# Reading a Beta-Strand Interface, One Swap at a Time

The surface covered here is a mixed one: an exposed strand edge on the target, flanked by helices that offer both greasy patches and charged side chains, with loops at the margins. The target is a bacterial cytidylate kinase-like family protein, and the binder is a 73-residue minibinder. All structures and outcomes below were computed, not measured in an experiment.

Target sequence: MAVITIAREFGAGGKTLGTKVADKLGYTLIDEEIVEMVAKEANVSPDWVDSIAKETGSEGFLPRLIKKIGPYRKGYVGIAMEKNPGYIDGDLYISILHNIIPKIASQDNVIIIGRGGQYILSDHPNTYHFLMIAKLEHRITFMMENYNLNRKQAQIVVDKQDKRRLNLYRYFAKTDYNHPKLYHMVFNMDKVRMEEAVNTVVQLASGVSAS

Starting binder sequence: MEEIEFSDSPEDIVRKFLEENGLDDNAYVVLSSDKDIFWATIIGPDPNGKRLSFFMFIFKEGDRLVAKTSPYK

Predicted complex (target, then binder):
């Protein structure tokens, strides 16, 4: 049983890796969007995540999480506009992440994408940290192919998402998020096939889950 | 659905996407903007029902907005 964190440059295929590893291991995938949503709800109701984490039943943690948010908003489908997406107050946001990410990890058998998991869980037992990198051209091509964007659109999206990652790590007061020493492995997706990366993560996590 | 053209607002585009895909009862959406691009983080089944979250990117093209989502997950 293990916890996996995946950091990545935008467009390097982190969600694809996480999805495929989750399928092979039967793990729950908690992507960056889910973490951001949980952080916003936890800001309003700090005990909310703990209450969901303690619930038992036939459903896993992630379906229970979405179900609570869904019914809360059912009669009022809200679309929130944010000037600075994912930002409430840099210090407050980081504090909330430090609260919620360990609680998500405590579910065990989870894959957490982004949002500083490699820092917050750096000393967490049975946790494996991975980074995916790729050249800019690779990441632009990925966006063009996967979202049917033209090159100009893909360049804009990649640039904005790269800035969002940089801003996040500035709030952590860290400028070294892509430093190899933070991770069990770094995958250069210009050179490594997705299947090879998936198999390596599965091997590493299942080979060390028993103590 | 890969492209949607609307003359109204990014909010209208997201609302119609949710209605067309049966997501309007249980979707959680954060619509964000930066200059001339909007994106929606949508938490719910994607149009193929394979995952719980995805992006929609919304670009200005002339006086219209065009939405792009992944056709496959």
């Amino acid at each position: 049983m293990a916890v996996i964190t995946i950091a990545r440059e935008f467009g390097a295929g982190g969600k694809t890796l996480g999805t495929k590893v989750a399928d092979k291991l039967g793990y729950t995938l908690i992507d960056e969007e889910i973490v951001e949503m949980v952080a916003k709800e936890a800001n309003v109701s700090p005990d909310w995540v703990d209450s969901i984490a303690k619930e038992t039943g036939s459903e896993g943690f992630l379906p229970r999480l979405i179900k609570k948010i869904g019914p809360y908003r059912k009669g009022y489908v809200g679309i929130a506009m944010e000037k600075n997406p994912g930002y409430i107050d840099g210090d407050l946001y980081i504090s909330i992440l430090h609260n919620i990410i360990p609680k998500i990890a405590s579910q065990d058998n989870v894959i957490i994408i982004g949002r500083g998991g490699q820092y917050i869980l750096s000393d967490h037992p049975n946790t494996y940290h991975f980074l995916m990198i790729a050249k800019l051209e690779h990441r632009i091509t990925f966006m063009m192919e996967n979202y049917n964007l033209n090159r100009k659109q893909a360049q804009i999206v990649v640039d904005k998402q790269d800035k969002r990652r940089l801003n996040l790590y500035r709030y952590f007061a860290k400028t070294d998020y892509n430093h190899p020493k933070l991770y069990h492995m770094v995958f250069n997706m210009d050179k490594v096939r997705m299947e090879e990366a998936v198999n390596t993560v599965v091997q590493l996590a299942s080979g060390v889950s028993a103590s | 659905m890969e492209e949607i053209e609307f003359s109204d607002s990014p909010e209208d585009i997201v609302r119609k996407f949710l209605e067309e895909n049966g997501l309007d009862d249980n979707a959680y959406v954060v619509l964000s903007s930066d200059k001339d691009i909007f994106w929606a983080t949508i938490i719910g089944p994607d149009p193929n029902g394979k995952r719980l979250s995805f992006f929609m990117f919304i670009f200005k093209e002339g006086d219209r907005l065009v939405a792009k989502t992944s056709p496959y997950k």

On the target, the strand from Y76 to E82 forms the exposed edge. Around it lie M37 and E33 on one helix, K160 and I156 on another, and the stretch from M143 to L149. The starting binder ran its first strand (residues 27 to 34) along that edge, while its other strands carried F55, F57 and F59 onto the helices.

A swap is written as old residue, position, arrow, new residue. Each round altered the parent, meaning the best-ranked design so far. A design that ranked higher became the new parent; otherwise the parent stayed.

## Round 1: F38→L/F55→N/K68→Y

In the parent, the binder's F38 packed on the target's M81, and F55 lay against E33 and Y147. K68 packed on L149 and hydrogen-bonded to the backbone of N148.

With F38→L/F55→N/K68→Y applied, binding to the target was presumably maintained, and the parent stayed. L38 made only slight contact with M81, and N55 kept Y147 but lost E33. Y68 spread over N148, L149 and Q153. That broader aromatic contact may have offset losses elsewhere, though the three effects cannot be separated.

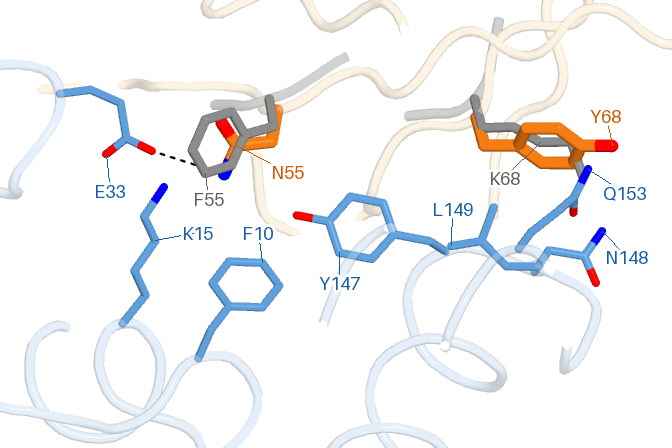
Close-up of K68→Y and F55→N, with old side chains gray, new ones orange and the target's F10, K15, E33, Y147, N148, L149 and Q153 blue. The close-ups each come from a single predicted structure, whose polar contacts are dashed; a bond that most other predictions lack is treated as absent in the text.

## Round 2: R15→Q/V29→S

R15, on the binder's helix, had no steady contact with the target. V29, on the first strand, packed on the target's I79.

The model suggested that R15→Q/V29→S left affinity for the target about where it was, so the parent stayed. S29 only grazed M37 and V77, and the binder shifted its pose. A27 gained contact with I69, while Y28 lost M37 and I37 lost K160. These mixed changes do not explain the level result.

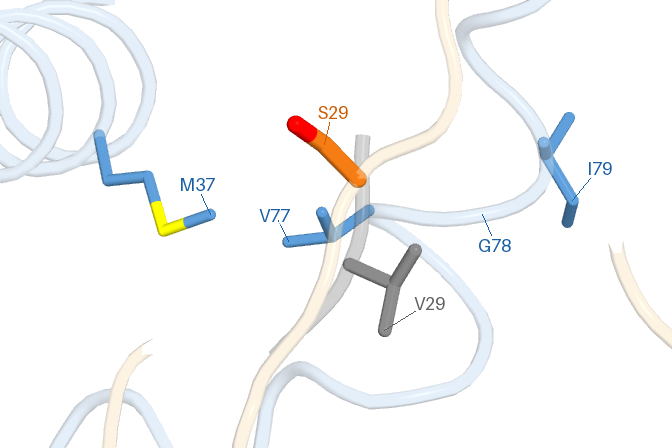
Close-up of V29→S, with the target's M37, V77, G78 and I79.

## Round 3: N26→V/D34→Q/E61→A

N26 had no steady target contact. D34 packed on the target's K160 and formed a salt bridge with it, and E61 hydrogen-bonded to Q153.

It seemed from the prediction that N26→V/D34→Q/E61→A, placed in the parent, was unfavorable to binding. The parent stayed. Q34 still packed on K160 but, being neutral, could not keep the salt bridge, and A61 lost the bond to Q153. Those two polar losses are a plausible cause, but the pose also shifted and the swaps were not tested apart.

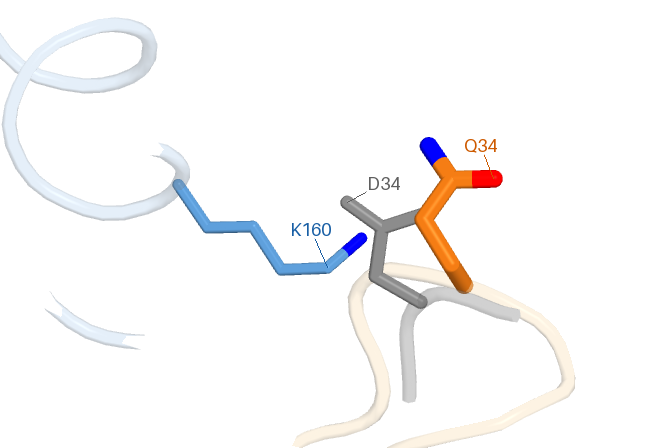
Close-up of D34→Q beside the target's K160.

## Round 4: A27→I/S32→R/S70→N

A27 had no steady contact, and S32 barely met the target's E82. S70 packed on Y147 and hydrogen-bonded to the backbone of N146.

With A27→I/S32→R/S70→N applied, binding to the target was presumably enhanced, and this design became the parent. R32 formed salt bridges with the target's E36 and E82, although it also sat near the like-charged R164. N70 kept both of the old contacts, and I27 only brushed G75. The new charge pairing is the clearest gain, but the credit belongs to the group.

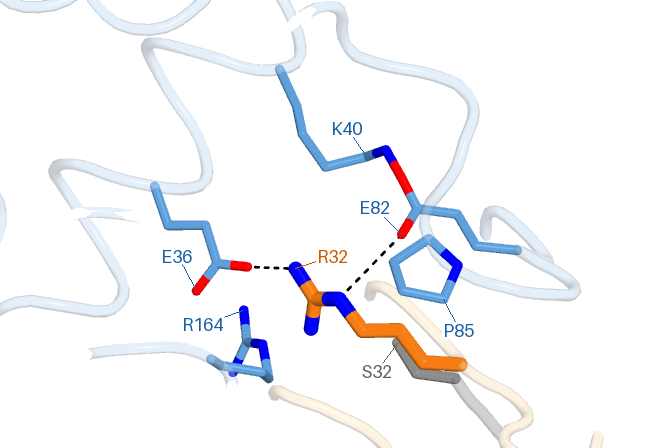
Close-up of S32→R, with the target's E36, K40, E82, P85 and R164.

## Round 5: I43→V/S53→R/F59→L

I43 packed on the target's I34. S53 hydrogen-bonded to D31, and F59 packed on L149, Q153 and V157.

The model suggested that I43→V/S53→R/F59→L left affinity for the target lower than before, so the parent stayed. V43 moved its contact from I34 to Y72. R53 gained a salt bridge with D31 but also came close to K15, which carries the same charge. L59 kept only Q153. The smaller, non-aromatic side chain at 59 may have cost contact area, though its share of the result is unknown.

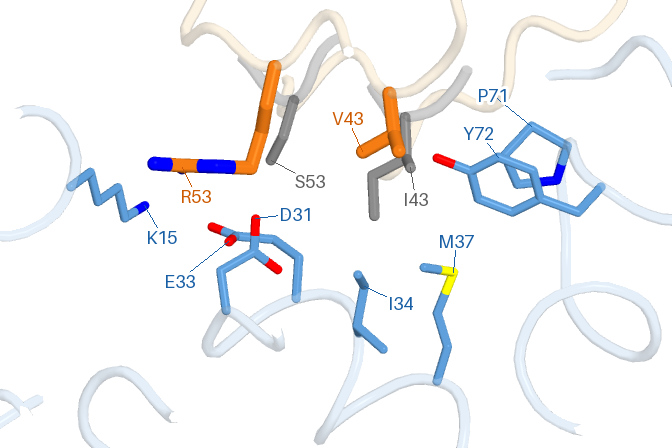
Close-up of S53→R and I43→V, with the target's K15, D31, E33, I34, M37, P71 and Y72.

## Round 6: S33→D/K73→Q

S33 paired backbone to backbone with the target's E82. K73, near the binder's end, barely met N146.

It seemed from the prediction that S33→D/K73→Q, placed in the parent, was favorable to binding, and this design became the parent. D33 kept the pairing with E82 and added one with N84. N26 and I27 gained backbone pairing with Y76, and D25 bonded to the backbone of G75. Q73 lightly touched K15 and Y147. The fuller strand pairing may have helped, but neither swap can be credited alone.

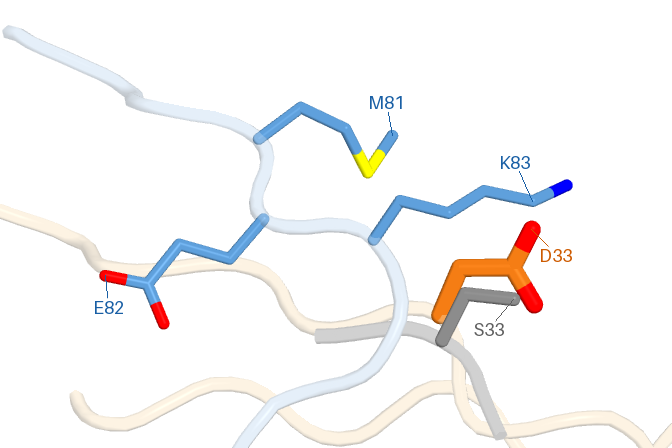
Close-up of S33→D, with the target's M81, E82 and K83.

## Round 7: V29→N

In this parent, V29 packed on the target's I79 and paired through its backbone with G78 and A80.

With V29→N applied, binding to the target was presumably reduced, and the parent stayed. N29 packed on M37 instead, its recorded backbone pairing was gone, and the pose shifted. V14 and R15 also lost I79. The lost pairing is the likelier cause, because S29 in Round 2 had also given up I79 without a predicted penalty, albeit in another parent and alongside R15→Q.

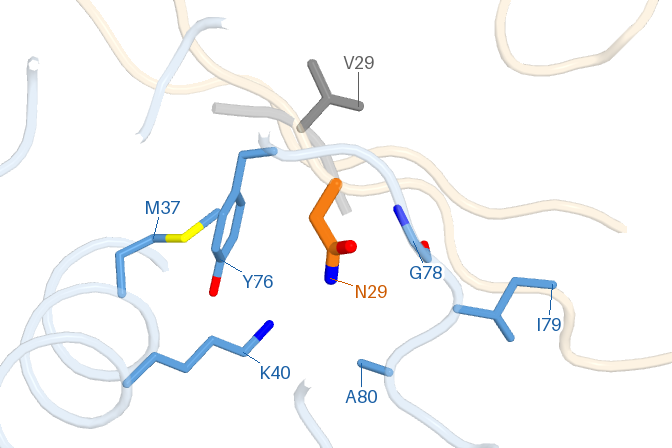
Close-up of V29→N, the old binder laid onto the new pose, with the target's M37, K40, Y76, G78, I79 and A80.

## Round 8: R15→K/P45→G/N70→L

R15 now packed on the target's I79, while P45 had no steady contact. N70 packed on Y147 and hydrogen-bonded to the backbone of N146.

The model suggested that R15→K/P45→G/N70→L left affinity for the target lower than before. The parent stayed. K15 held on to I79, and G45 still made no steady contact. L70 kept Y147, but a leucine side chain cannot hydrogen-bond, so the link to N146 was lost. That is one likely cost; N26 and I27 also lost backbone pairing along the target's strand.

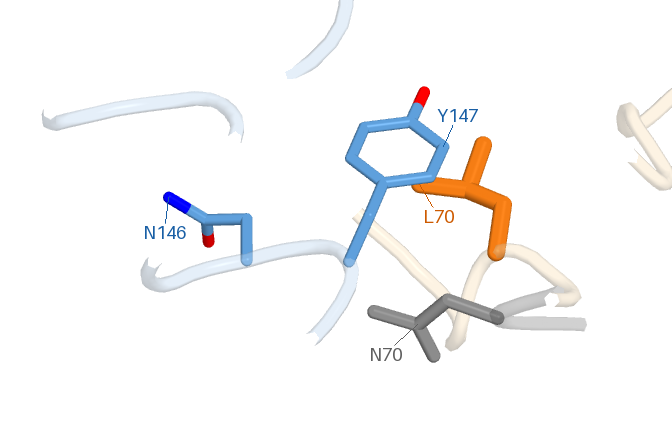
Close-up of N70→L, with the target's N146 and Y147.

## Round 9: D34→Y

D34 packed on the target's P85 and K160. It also had a salt bridge with K160 and a hydrogen bond to it from the binder's backbone.

It seemed from the prediction that D34→Y, placed in the parent, was favorable to binding, and this design became the parent. Y34 lost the salt bridge and the backbone bond but still packed on P85 and K160. Nearby, W39 gained V157 and Q161 while giving up P85, and D36 reached I156. The large aromatic ring may have more than repaid the lost charge pairing, something the smaller Q34 of Round 3 could not offer.

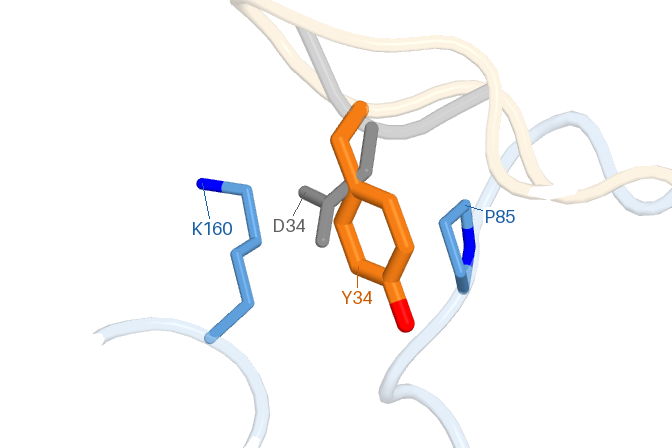
Close-up of D34→Y, with the target's P85 and K160.

## Round 10: I37→K

I37, on the binder's second strand, packed on the target's I156 and K160.

With I37→K applied, binding to the target was presumably reduced by a wide margin, and the parent stayed. K37 touched the same two residues, so the drop did not come from lost contact at this position. More likely, it came from placing a positive charge against K160 and greasy I156. The neighboring D36 also lost its salt bridge with K160.

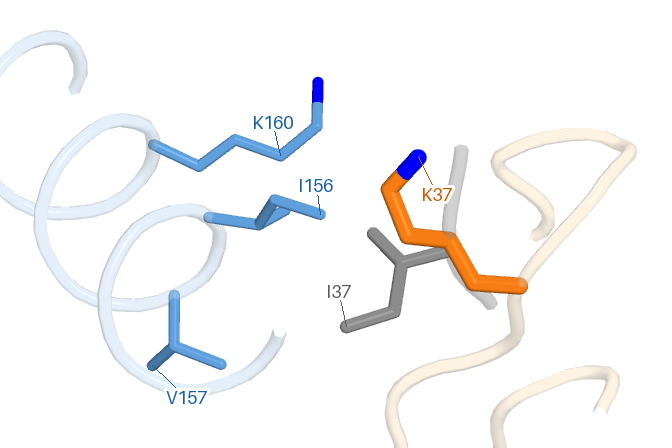
Close-up of I37→K, with the target's I156, V157 and K160.

## Round 11: L18→M/K68→E/Q73→V

L18 only grazed the target's V77. K68 packed on L149 and hydrogen-bonded to the backbone of N148, while Q73 packed on N146 and hydrogen-bonded to it.

The model suggested that L18→M/K68→E/Q73→V left affinity for the target lower than before, so the parent stayed. M18 packed more firmly on V77, and V73 packed on F142 and N146. E68 kept L149 but lost the bond to N148, and valine's nonpolar side chain could not replace the one to N146. Losing both bonds probably outweighed the added packing.

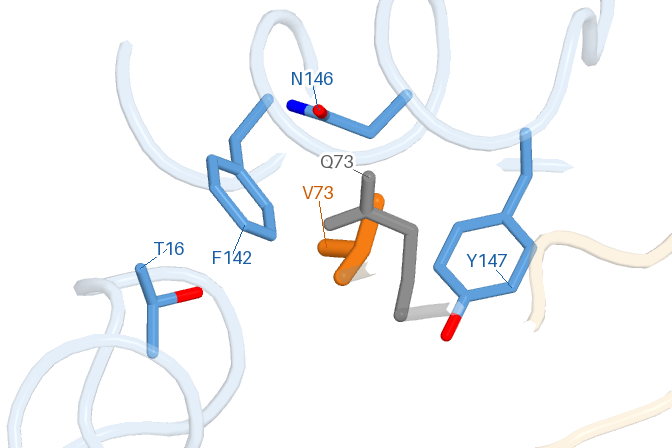
Close-up of Q73→V, with the target's T16, F142, N146 and Y147.

## Round 12: K68→R/N70→Q/Q73→H

The same edge was tested again. K68 held L149 and the backbone of N148, N70 held Y147 and the backbone of N146, and Q73 held N146.

It seemed from the prediction that K68→R/N70→Q/Q73→H, placed in the parent, was unfavorable to binding. The parent stayed. R68 kept both of lysine's contacts. Q70 bonded to Y147 instead of the backbone of N146, and H73 had no steady contact. The trouble therefore more likely lay at 70 or 73 than at 68, but the round cannot settle it.

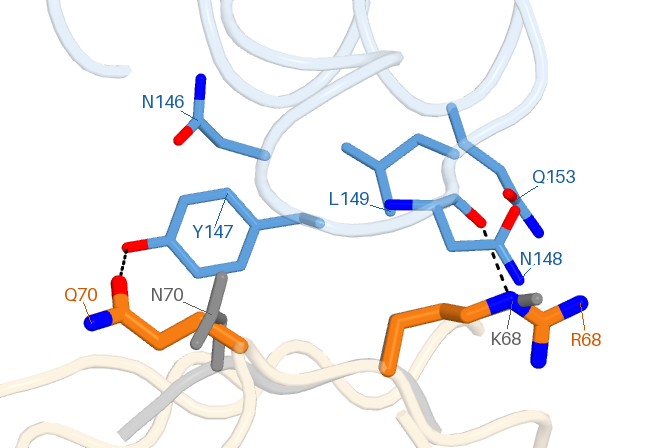
Close-up of K68→R and N70→Q, with the target's N146, Y147, N148, L149 and Q153.

## Round 13: L31→I

L31 packed on the target's M81 and paired through its backbone with A80 and E82.

With L31→I applied, binding to the target was presumably maintained, and the parent stayed. I31 kept the pairing and M81, and added I79. Leucine and isoleucine are equally greasy and similar in size, which probably explains the small effect.

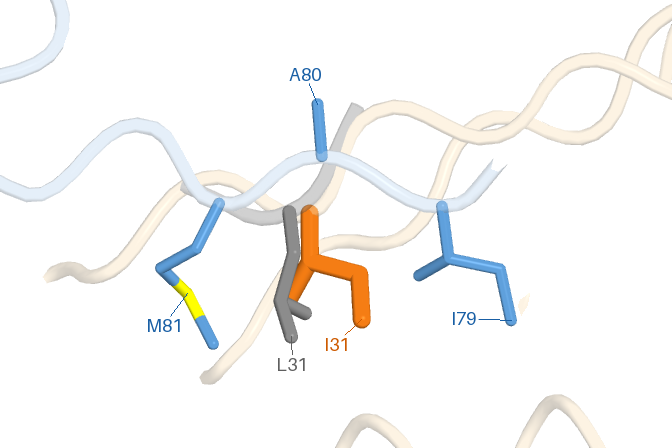
Close-up of L31→I, with the target's I79, A80 and M81.

## Round 14: K68→L

K68 appeared here alone, still packed on L149 and bonded to the backbone of N148.

The model suggested that K68→L left affinity for the target lower than before, and the parent stayed. L68 kept L149 but lost the hydrogen bond. With no other swap present, the loss of that polar link is the likely reason.

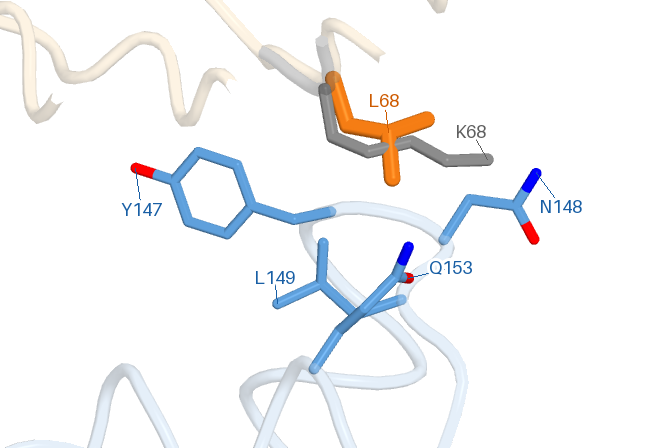
Close-up of K68→L, with the target's Y147, N148, L149 and Q153.

## Round 15: L31→I/S53→T

L31 had the contacts described in Round 13. S53 packed on the target's E33, hydrogen-bonded to D31, and made a backbone hydrogen bond to K15.

It seemed from the prediction that L31→I/S53→T, placed in the parent, was inconsequential for binding, so the parent stayed. I31 again added I79. T53 kept the backbone bond to K15 and packed on D31 and E33, but lost the hydrogen bond to D31. The added packing may have balanced that loss.

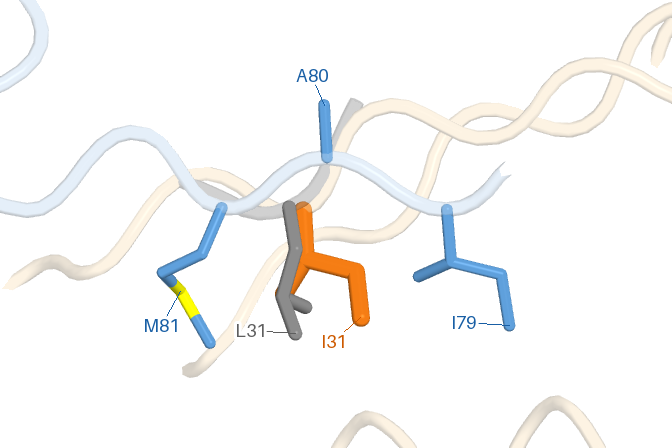
Close-up of L31→I, with the target's I79, A80 and M81.

## Round 16: Y28→V/V29→W/D33→Y

Y28 packed on the target's M37 and I69. V29 packed on I79 and paired with G78 and A80, and D33 paired with E82.

With Y28→V/V29→W/D33→Y applied, binding to the target was presumably reduced by a wide margin, and the parent stayed. V28 kept M37 but exchanged I69 for I66. W29 landed on K74 and G75, Y33 barely met I79 and A80, and the pose shifted. The recorded backbone pairing at 29 and 33 disappeared, which probably hurt, but no single swap can be blamed.

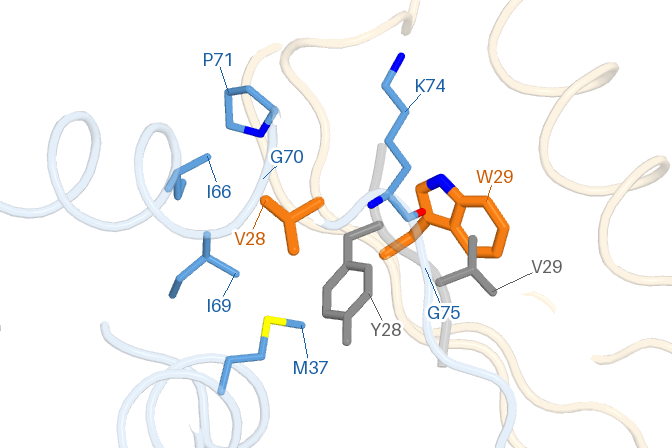
Close-up of Y28→V and V29→W, with the target's M37, I66, I69, G70, P71, K74 and G75.

## Round 17: E11→S

E11, on the binder's helix, packed on the target's M81.

The model suggested that E11→S left affinity for the target about where it was, so the parent stayed. The smaller S11 only brushed I79 and M81. E11 had no recorded polar bond to lose, which may be why the swap mattered little.

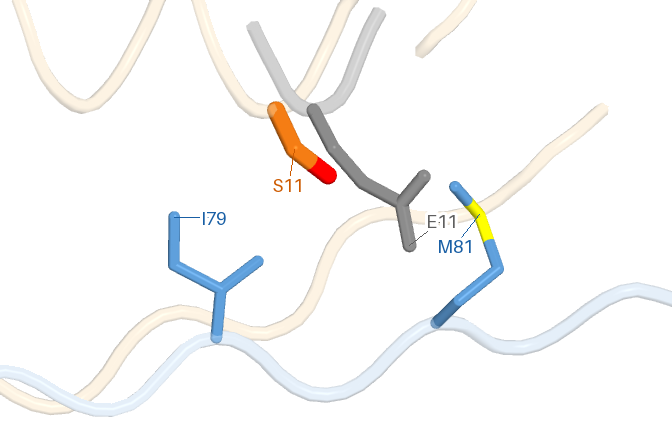
Close-up of E11→S, with the target's I79 and M81.

## The design that came out on top

The best-ranked design was the parent set in Round 9. It carried A27→I/S32→R/S33→D/D34→Y/S70→N/K73→Q and was predicted to bind far better than the start.

Final binder sequence: MEEIEFSDSPEDIVRKFLEENGLDDNIYVVLRDYKDIFWATIIGPDPNGKRLSFFMFIFKEGDRLVAKTNPYQ

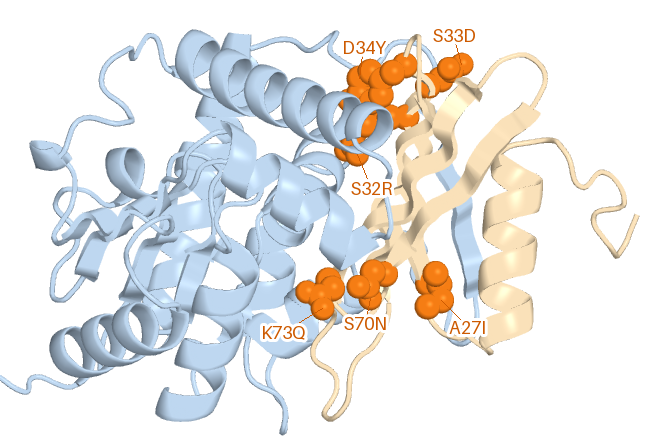
The whole final complex, target pale blue and binder pale orange, with the side chains that differ from the start as orange spheres.

## What this target wants from a binder

The predictions favor a first strand that stays paired with the target's edge from Y76 to E82. Position 29 sits at its center: asparagine alone was predicted to weaken binding, and tryptophan was part of a large drop. Serine was tolerated in an earlier parent, so the rule is not simply "keep it greasy". At 31, either leucine or isoleucine serves.

Near K160, the predictions favor a broad aromatic at 34 and a greasy residue at 37. A lysine at 37 is the clearest thing to avoid. Arginine at 32 can pair with E82, though its benefit was seen only in a group.

Along the stretch from N146 to L149, polar side chains that also pack look best. Lysine at 68 was predicted to be better than leucine, while tyrosine was tolerated within a group in the starting design. Asparagine at 70 and glutamine at 73 both bond to N146, and the groups that replaced them ranked lower.

F57 and F59 cover the greasy ground around V157. F57 was never tested, and the case for F59 rests on one grouped swap. The helix position 11 looks forgiving, which makes it a reasonable place to change for other purposes.